A binder at this site on the large ribosomal subunit protein uL10 from Pseudomonadota had to cover exposed hydrophobic side chains while accommodating the acidic and basic residues beside them. All structures were predicted, and every effect on binding was computed from them rather than measured.

Target sequence: MNREGKAQLVAELNSALQETSVLLVVQYRGMTVAQADKLRNAIREAGGSYRVAKNTLIRRATADTSFSDVDQFLGGPVGIAWGPEPVALAKAVSETAKGVEPLKVIGGVLDGKAIDENGVKALSSLPSREELLAKLLGTMMNPVSGFVRVLNGVPTGFVRVLNGIAEKRQEEAA

Starting minibinder sequence: SSEIKAMIKIPVLFIILKDIAKEYGEDLEDVYKKIMKELKKALKKEKDPEKRKTIKMAMNYLKEKMAELRKKKKKNQ

Folding the sequences together gives this model.
Amino acid sequence: MNREGKAQLVAELNSALQETSVLLVVQYRGMTVAQADKLRNAIREAGGSYRVAKNTLIRRATADTSFSDVDQFLGGPVGIAWGPEPVALAKAVSETAKGVEPLKVIGGVLDGKAIDENGVKALSSLPSREELLAKLLGTMMNPVSGFVRVLNGVPTGFVRVLNGIAEKRQEEAA
Amino acid sequence: SSEIKAMIKIPVLFIILKDIAKEYGEDLEDVYKKIMKELKKALKKEKDPEKRKTIKMAMNYLKEKMAELRKKKKKNQ
Repeated sequence: MNREGKAQLVAELNSALQETSVLLVVQYRGMTVAQADKLRNAIREAGGSYRVAKNTLIRRATADTSFSDVDQFLGGPVGIAWGPEPVALAKAVSETAKGVEPLKVIGGVLDGKAIDENGVKALSSLPSREELLAKLLGTMMNPVSGFVRVLNGVPTGFVRVLNGIAEKRQEEAA
Repeated sequence: SSEIKAMIKIPVLFIILKDIAKEYGEDLEDVYKKIMKELKKALKKEKDPEKRKTIKMAMNYLKEKMAELRKKKKKNQ
């Protein structure tokens, strides 16, 4: 890639990060073409984007953004995934990695905070956006009051499996 | 690992809240102020140390988000 192409990639990534809630970093080495396509398709279905880029270009693209802490995960050849829906993206990458041995989740940045591999796993285990939204709105209260309740797990049916929102729902049938 | 789950859940909830505020045409700074007020009320009443820690984490995160928002507003003036 020439100097002009690198500058364009940096600008495109920087612009895309303005609409992004999460940036995940993966180790891609050792994947077959079919495995890489599986990952790309899973990320696209989650509303995200995926790219392999040199660490210096990623650093340039993120330097003046809330994603600058991604630098700590750029220790070798990496791929990056990003998008507006953090739970869906984390699930897509984590689930693909279960079936694709060479694919490793290194870490990422979630809304300005660095998260390691365990943080990405925790992110992937949260309830979907739709489930969280339903919980915030379905209590017949404004979202502000619902926020505190969901944060603490104080109500009620989703507490049964401790994660608040994600696991419940089978417990509701019991 | 309950601290890790809170560190992850808090940003996700704030991302969703921002989307709700946008959808309903609410001023984001006003929504953040209301949530801070509710978090302070919850902290006063909460006795469980782990839940108190989670509330404090959310309050600190919200302070950061309010500061970011005010900085953006000054830049756009």

In the 77-residue starting design, helix 1 laid I8, P11, V12, I15, I16 and I20 against the target, and its D19 paired with target R129. On helix 3, Y61, E64 and K65 engaged target D111 and K113. Each variant was made from, and compared with, the best design so far, called the parent sequence.

L13F/F14Y, in helix 1, left predicted affinity about the same. Binder L13 had only grazed target L132, whereas F13 lay against target F147 and L151 in a shifted pose. Position 14 had no consistent partner before or after. The added hydrophobic contact brought no net gain, and the pair was not kept.

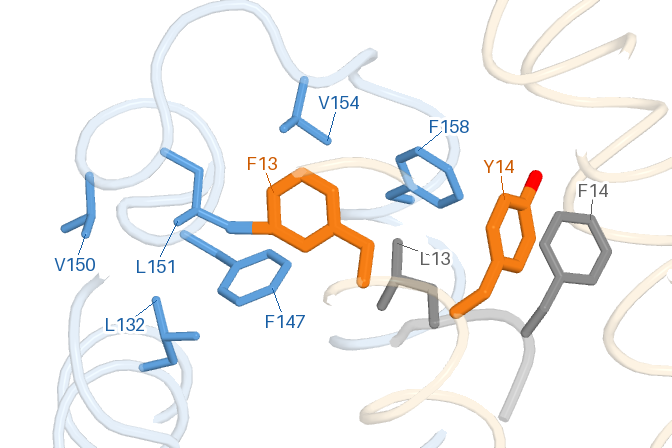
L13F/F14Y, with old side chains in gray, new ones in orange, and target residues including L132, F147 and L151 in blue. These views use one predicted model apiece and draw its polar contacts as dashes; some don't hold up in repeat predictions, and the text doesn't count them.

I8N was predicted to diminish binding. The helix 1 isoleucine had nestled among target L110, I115, G119, A122 and L123, and with asparagine the binder could not be placed reliably. A polar amide probably suited this nonpolar patch poorly, so I8 stayed.

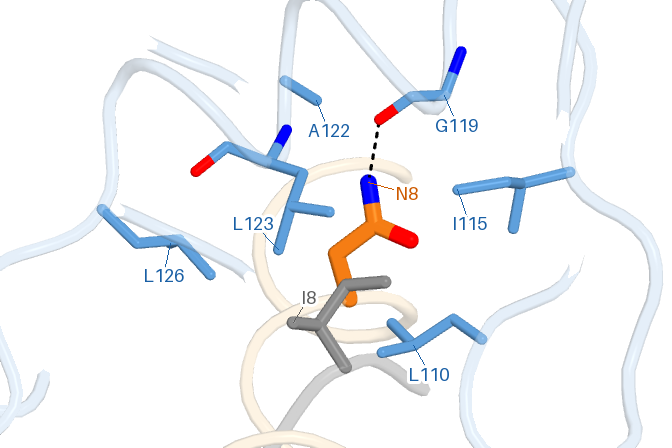
I8N among target L110, I115, G119, A122 and L123.

P11L was computed to be favorable and became the parent sequence. Leucine kept the proline's contact with target L110 and also reached K113. As the pose moved, binder I15 met target L110, I20 met target F158, and K18 formed a salt bridge with target D111. Both the longer side chain and the removal of a proline from helix 1 may have helped.

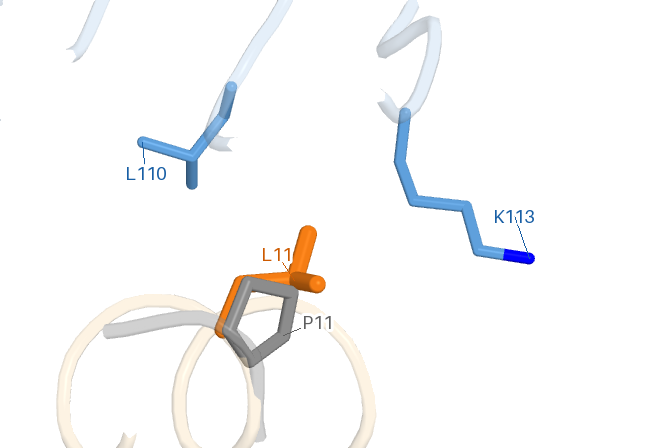
P11L beside target L110 and K113, with the old binder laid onto the new pose.

K9I was predicted to boost binding and was carried forward. The helix 1 lysine had merely brushed target L126, while isoleucine settled against L126, F147 and L151, plausibly a better match for these nonpolar neighbors. The binder repositioned, bringing its L13 to target F158, Y24 to target R169 and E26 into a salt bridge with target K168, while its I20 left F158.

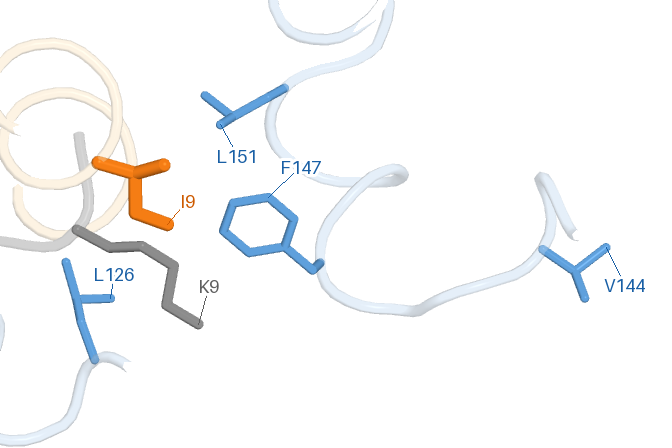
K9I near target L126, F147 and L151.

L17V made little difference to predicted binding and was not adopted. Either side chain reached target F158 from helix 1, suggesting that a smaller hydrophobic residue sufficed. Binder K65 lost a hydrogen bond to the backbone of target D111 at no evident cost.

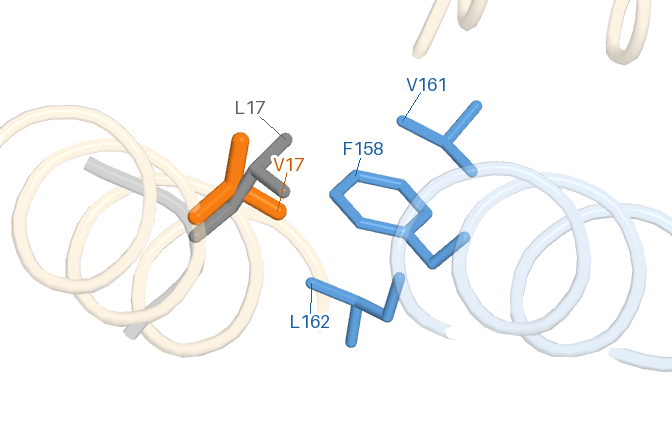
L17V beside target F158, V161 and L162.

With I15M, predicted affinity was lower, and the parent sequence stood. Methionine retained this helix 1 position's contacts with target S21, L110 and D111 and added P86, but binder I8 lost target L110. The longer, more flexible chain may have disturbed the neighboring fit.

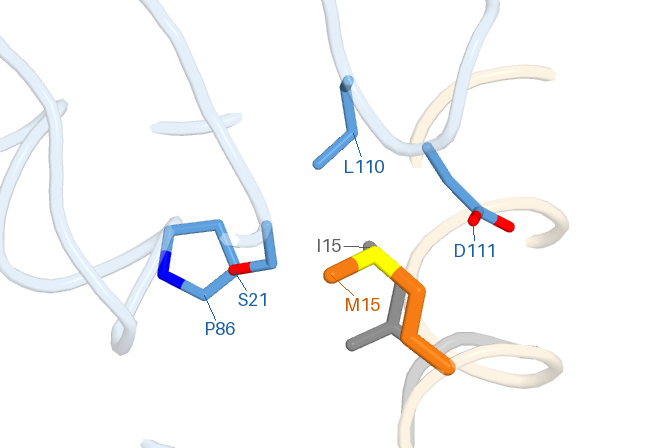
I15M among target S21, P86, L110 and D111.

L39F, in helix 2, was computed to be roughly neutral. Leucine had touched target V154, and phenylalanine extended to F158 as well, while binder K65 lost its hydrogen bond to the target D111 backbone. The larger ring offered no clear advantage and was left out.

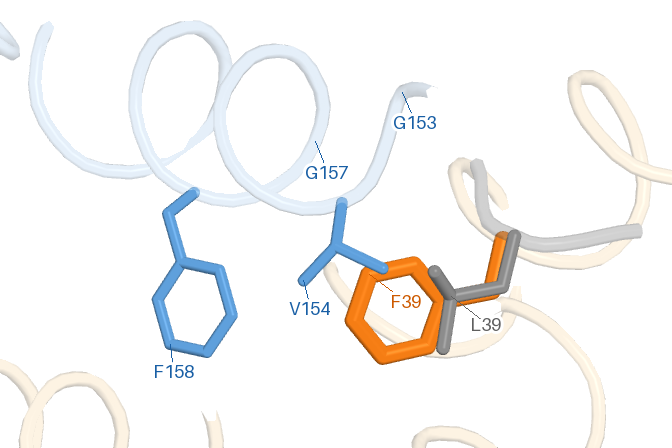
L39F next to target V154 and F158.

The helix 3 pair A58Y/Y61R gave higher predicted affinity and entered the parent sequence. A58 had scarcely reached target V154, whereas Y58 rested on target L136 and T139 in an altered pose. R61 preserved the hydrogen bond to the backbone of target D111 and made a salt bridge with its side chain, despite lying near the positive target K113. Binder K5 and I8 gained target L126, while V12 and L13 lost target V87 and F158, respectively. Added bulk and charge pairing were both plausible causes, but their shares could not be separated.

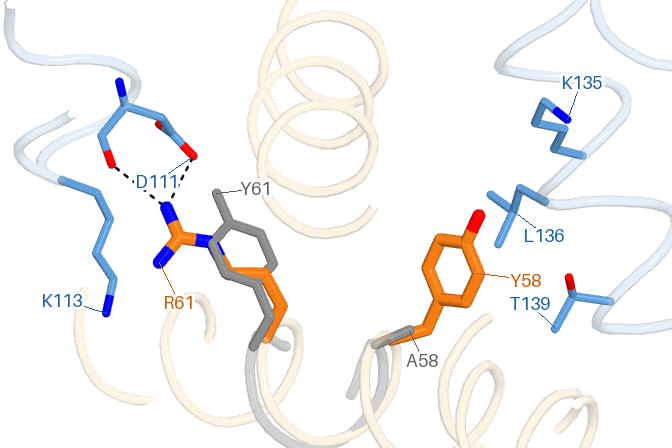
A58Y/Y61R with target D111, K113, L136 and T139, the old binder overlaid on the new pose.

Predicted binding was essentially unchanged by V31A, which was not retained. The helix 2 valine had contacted target P155, and alanine only skimmed target V161, so the valine's packing apparently contributed little.

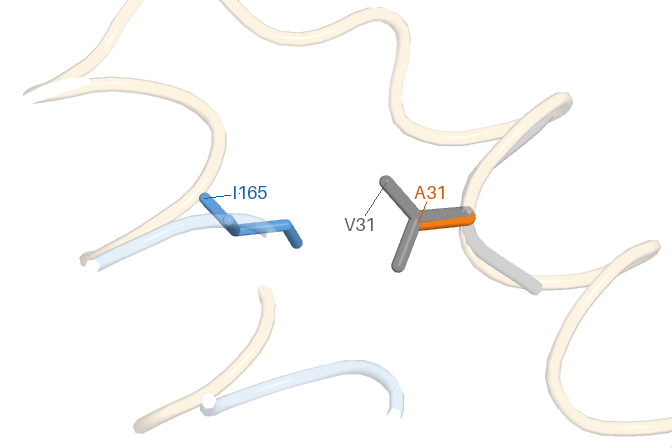
V31A near target I165, with the old binder superimposed on the new pose.

I9L/I15V/Y24R/M36R was predicted to boost binding, and all four swaps were carried forward. On helix 1, L9 held target L126 but gave up L132, while V15 kept target S21 and D111 and exchanged L110 for P86. Y24 had lain on target G157 and V161; R24 instead hydrogen-bonded to the backbone of target A166 and leaned on R169. Position 36, in helix 2, had no lasting target contact in either form. The shifted pose also returned binder V12 to target V87 and set L13 on target V154 and F158. No single swap could be credited.

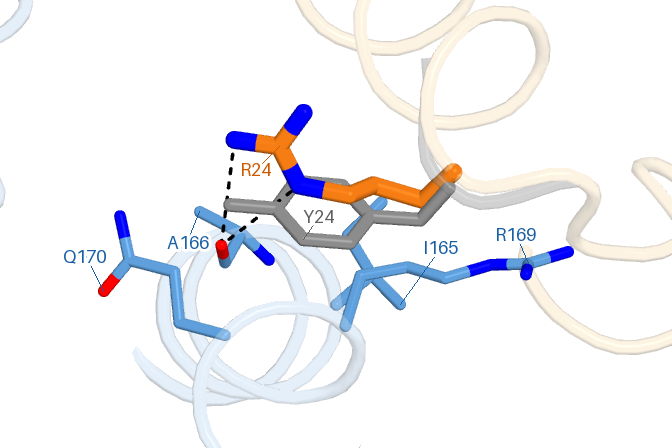
Y24R beside target I165, A166 and R169, with the old binder laid onto the new pose.

K5Q/V12I/I20R/Y58A was computed to be unfavorable and was discarded. Position 5 stayed marginal, and I12 added target P86, L110 and L123 to the valine's contacts. However, R20 abandoned the isoleucine's partners, target L133, I165 and A166, for L137 and P143. Binder Y58 had by now settled on target V154, P155 and F158, and alanine lost these as the pose moved. Either hydrophobic loss could have outweighed the wider contact at position 12.

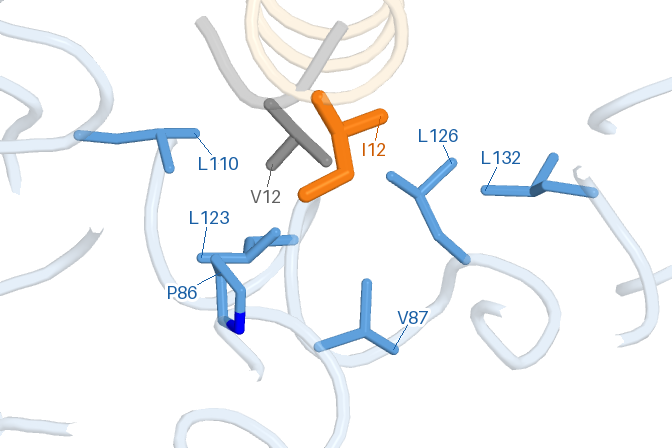
V12I among target P86, V87, L110, L123 and L126.

Predicted affinity was far lower for F14Y/L17M/G25A/R61L, and the parent sequence was kept. L61 lost the arginine's salt bridge and backbone hydrogen bond to target D111. In the changed pose, position 14 moved from target F158 to D111, and M17 lacked the leucine's hold on target F158 and L162. Loop position 25 remained off the interface. Polar anchoring and hydrophobic packing were lost together, and both may have mattered.

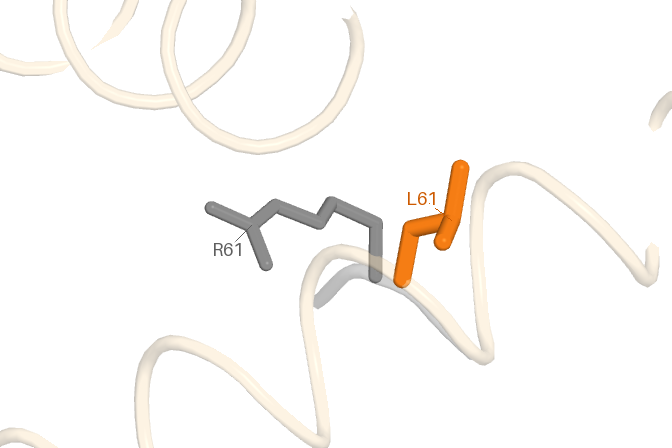
R61L, with the old binder overlaid on the new pose and no target residue close enough to be drawn.

I16Y had no appreciable effect on computed binding and was set aside. The helix 1 tyrosine kept target R129 and L132, traded L133 for E85 and P86, and hydrogen-bonded to E85. Binder K18 meanwhile lost its salt bridge with target D111, so gains and losses may have cancelled.

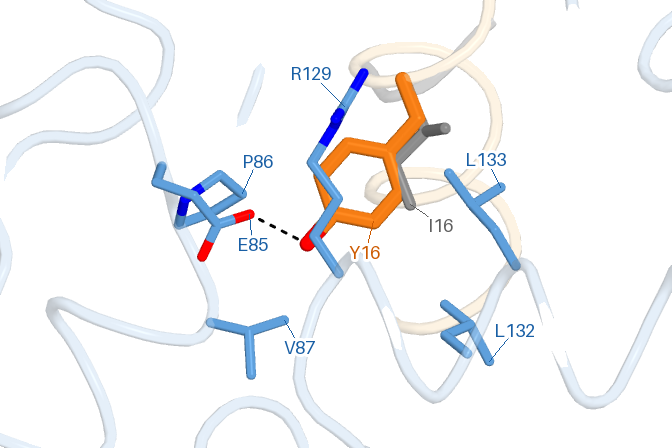
I16Y with target E85, P86, R129, L132 and L133.

L11I/Y58A was predicted to diminish binding and was dropped. I11 touched target L110 and K113 just as leucine had, but A58 gave up target V154, P155 and F158 for faint contact with F147 and L151. Binder L13 and F14 also left target F158 as the pose shifted. This pointed toward the missing tyrosine, although a cost from placing a beta-branched isoleucine in helix 1 could not be excluded.

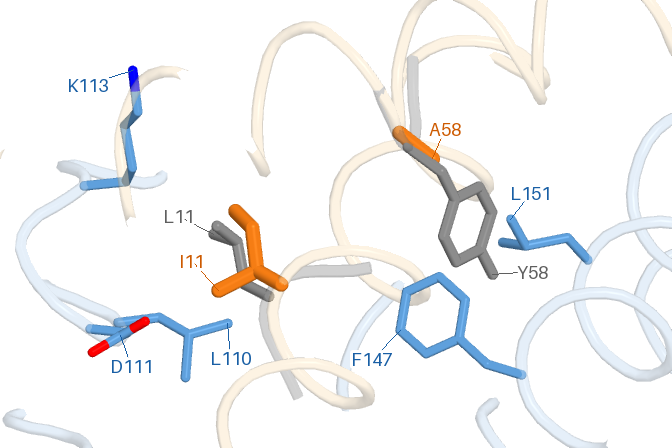
L11I/Y58A with target L110, K113, F147 and L151, the old binder superimposed on the new pose.

K5A/I35L/Y58A/R61Y was computed to be strongly unfavorable and was not taken further. Y61 still hydrogen-bonded to target D111 but could not form the salt bridge. In helix 2, position 35 moved from target F158 and V161 to V144 and F147, while the formerly peripheral position 5 met target L162. Binder positions 13, 14 and 58 again lost target F158. The broad rearrangement suggested that the binder had slipped from its seat, without singling out one swap.

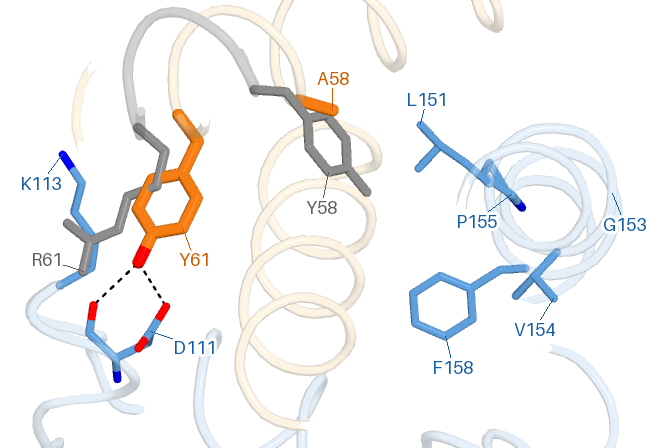
Y58A and R61Y with target D111, K113, V154, P155 and F158.

I4V/K5R/L17Q/E26R lowered predicted affinity, leaving the parent sequence in place. Position 4 remained at the fringe and R5 reached target L126 in a shifted pose, but Q17 lost target F158 and L162. In the binder's loop, R26 lost the glutamate's contact with target I165 and its salt bridge with K168. Polarity at position 17 and charge reversal at 26 were both reasonable explanations.

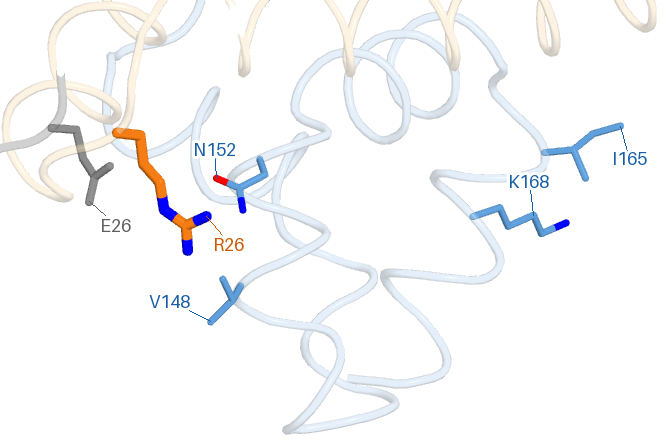
E26R with target V148, N152, I165 and K168.

V15F was predicted to diminish binding sharply and was rejected. Phenylalanine kept target S21 and P86 but lost D111. Along helix 1, binder L9 moved from target L126 to L132, and L13 picked up target L132 and L136. Together with the methionine result, this suggested limited room at position 15.

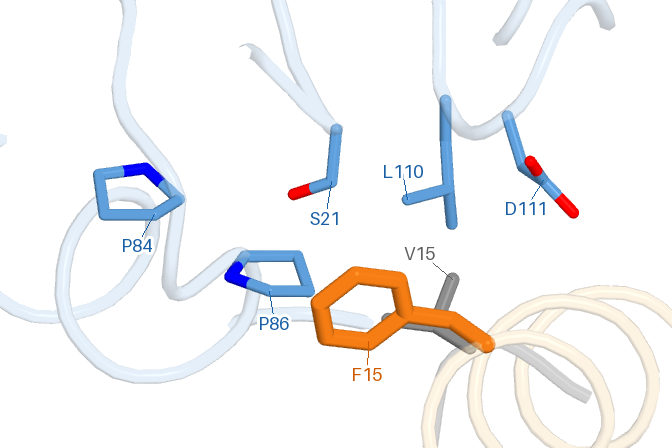
V15F among target S21, P84, P86, L110 and D111.

The best design overall combined K9L/P11L/I15V/Y24R/M36R/A58Y/Y61R relative to the start. Its predicted affinity was far higher, and its interface was modelled with confidence.

Final sequence: SSEIKAMILILVLFVILKDIAKERGEDLEDVYKKIRKELKKALKKEKDPEKRKTIKMYMNRLKEKMAELRKKKKKNQ

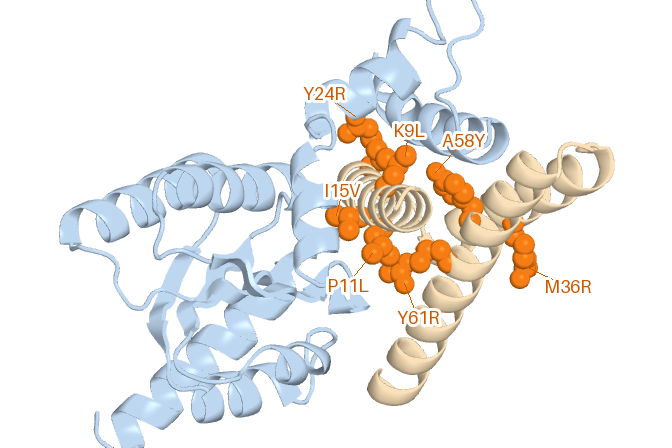
The whole final complex, with the target in pale blue, the binder in pale orange and side chains that differ from the start as orange spheres.

Overall, the predictions favored a hydrophobic face on binder helix 1 with charged partners along its edge. Single swaps supported isoleucine over asparagine at position 8, against target I115 and L123, an aliphatic residue over lysine at 9, by target L126, and leucine over proline at 11, by target L110. Position 15 did best with a compact, branched valine or isoleucine. Binder V12, I16 and I20 continued this face, while L13, F14, L17, I35 and Y58 gathered around target F158.

Evidence from combined swaps was less direct, but it favored keeping tyrosine at binder position 58, hydrophobic residues at 17 and 20, arginine at 61 for target D111, arginine at 24 for the target A166 backbone, and glutamate at 26 for target K168. Larger aromatic residues at binder positions 13, 16 and 39 offered no clear benefit. The predictions weighed against a polar residue at 8 or a long or bulky one at 15 and, more tentatively, against cutting 58 back to alanine or breaking the salt bridges at 26 and 61.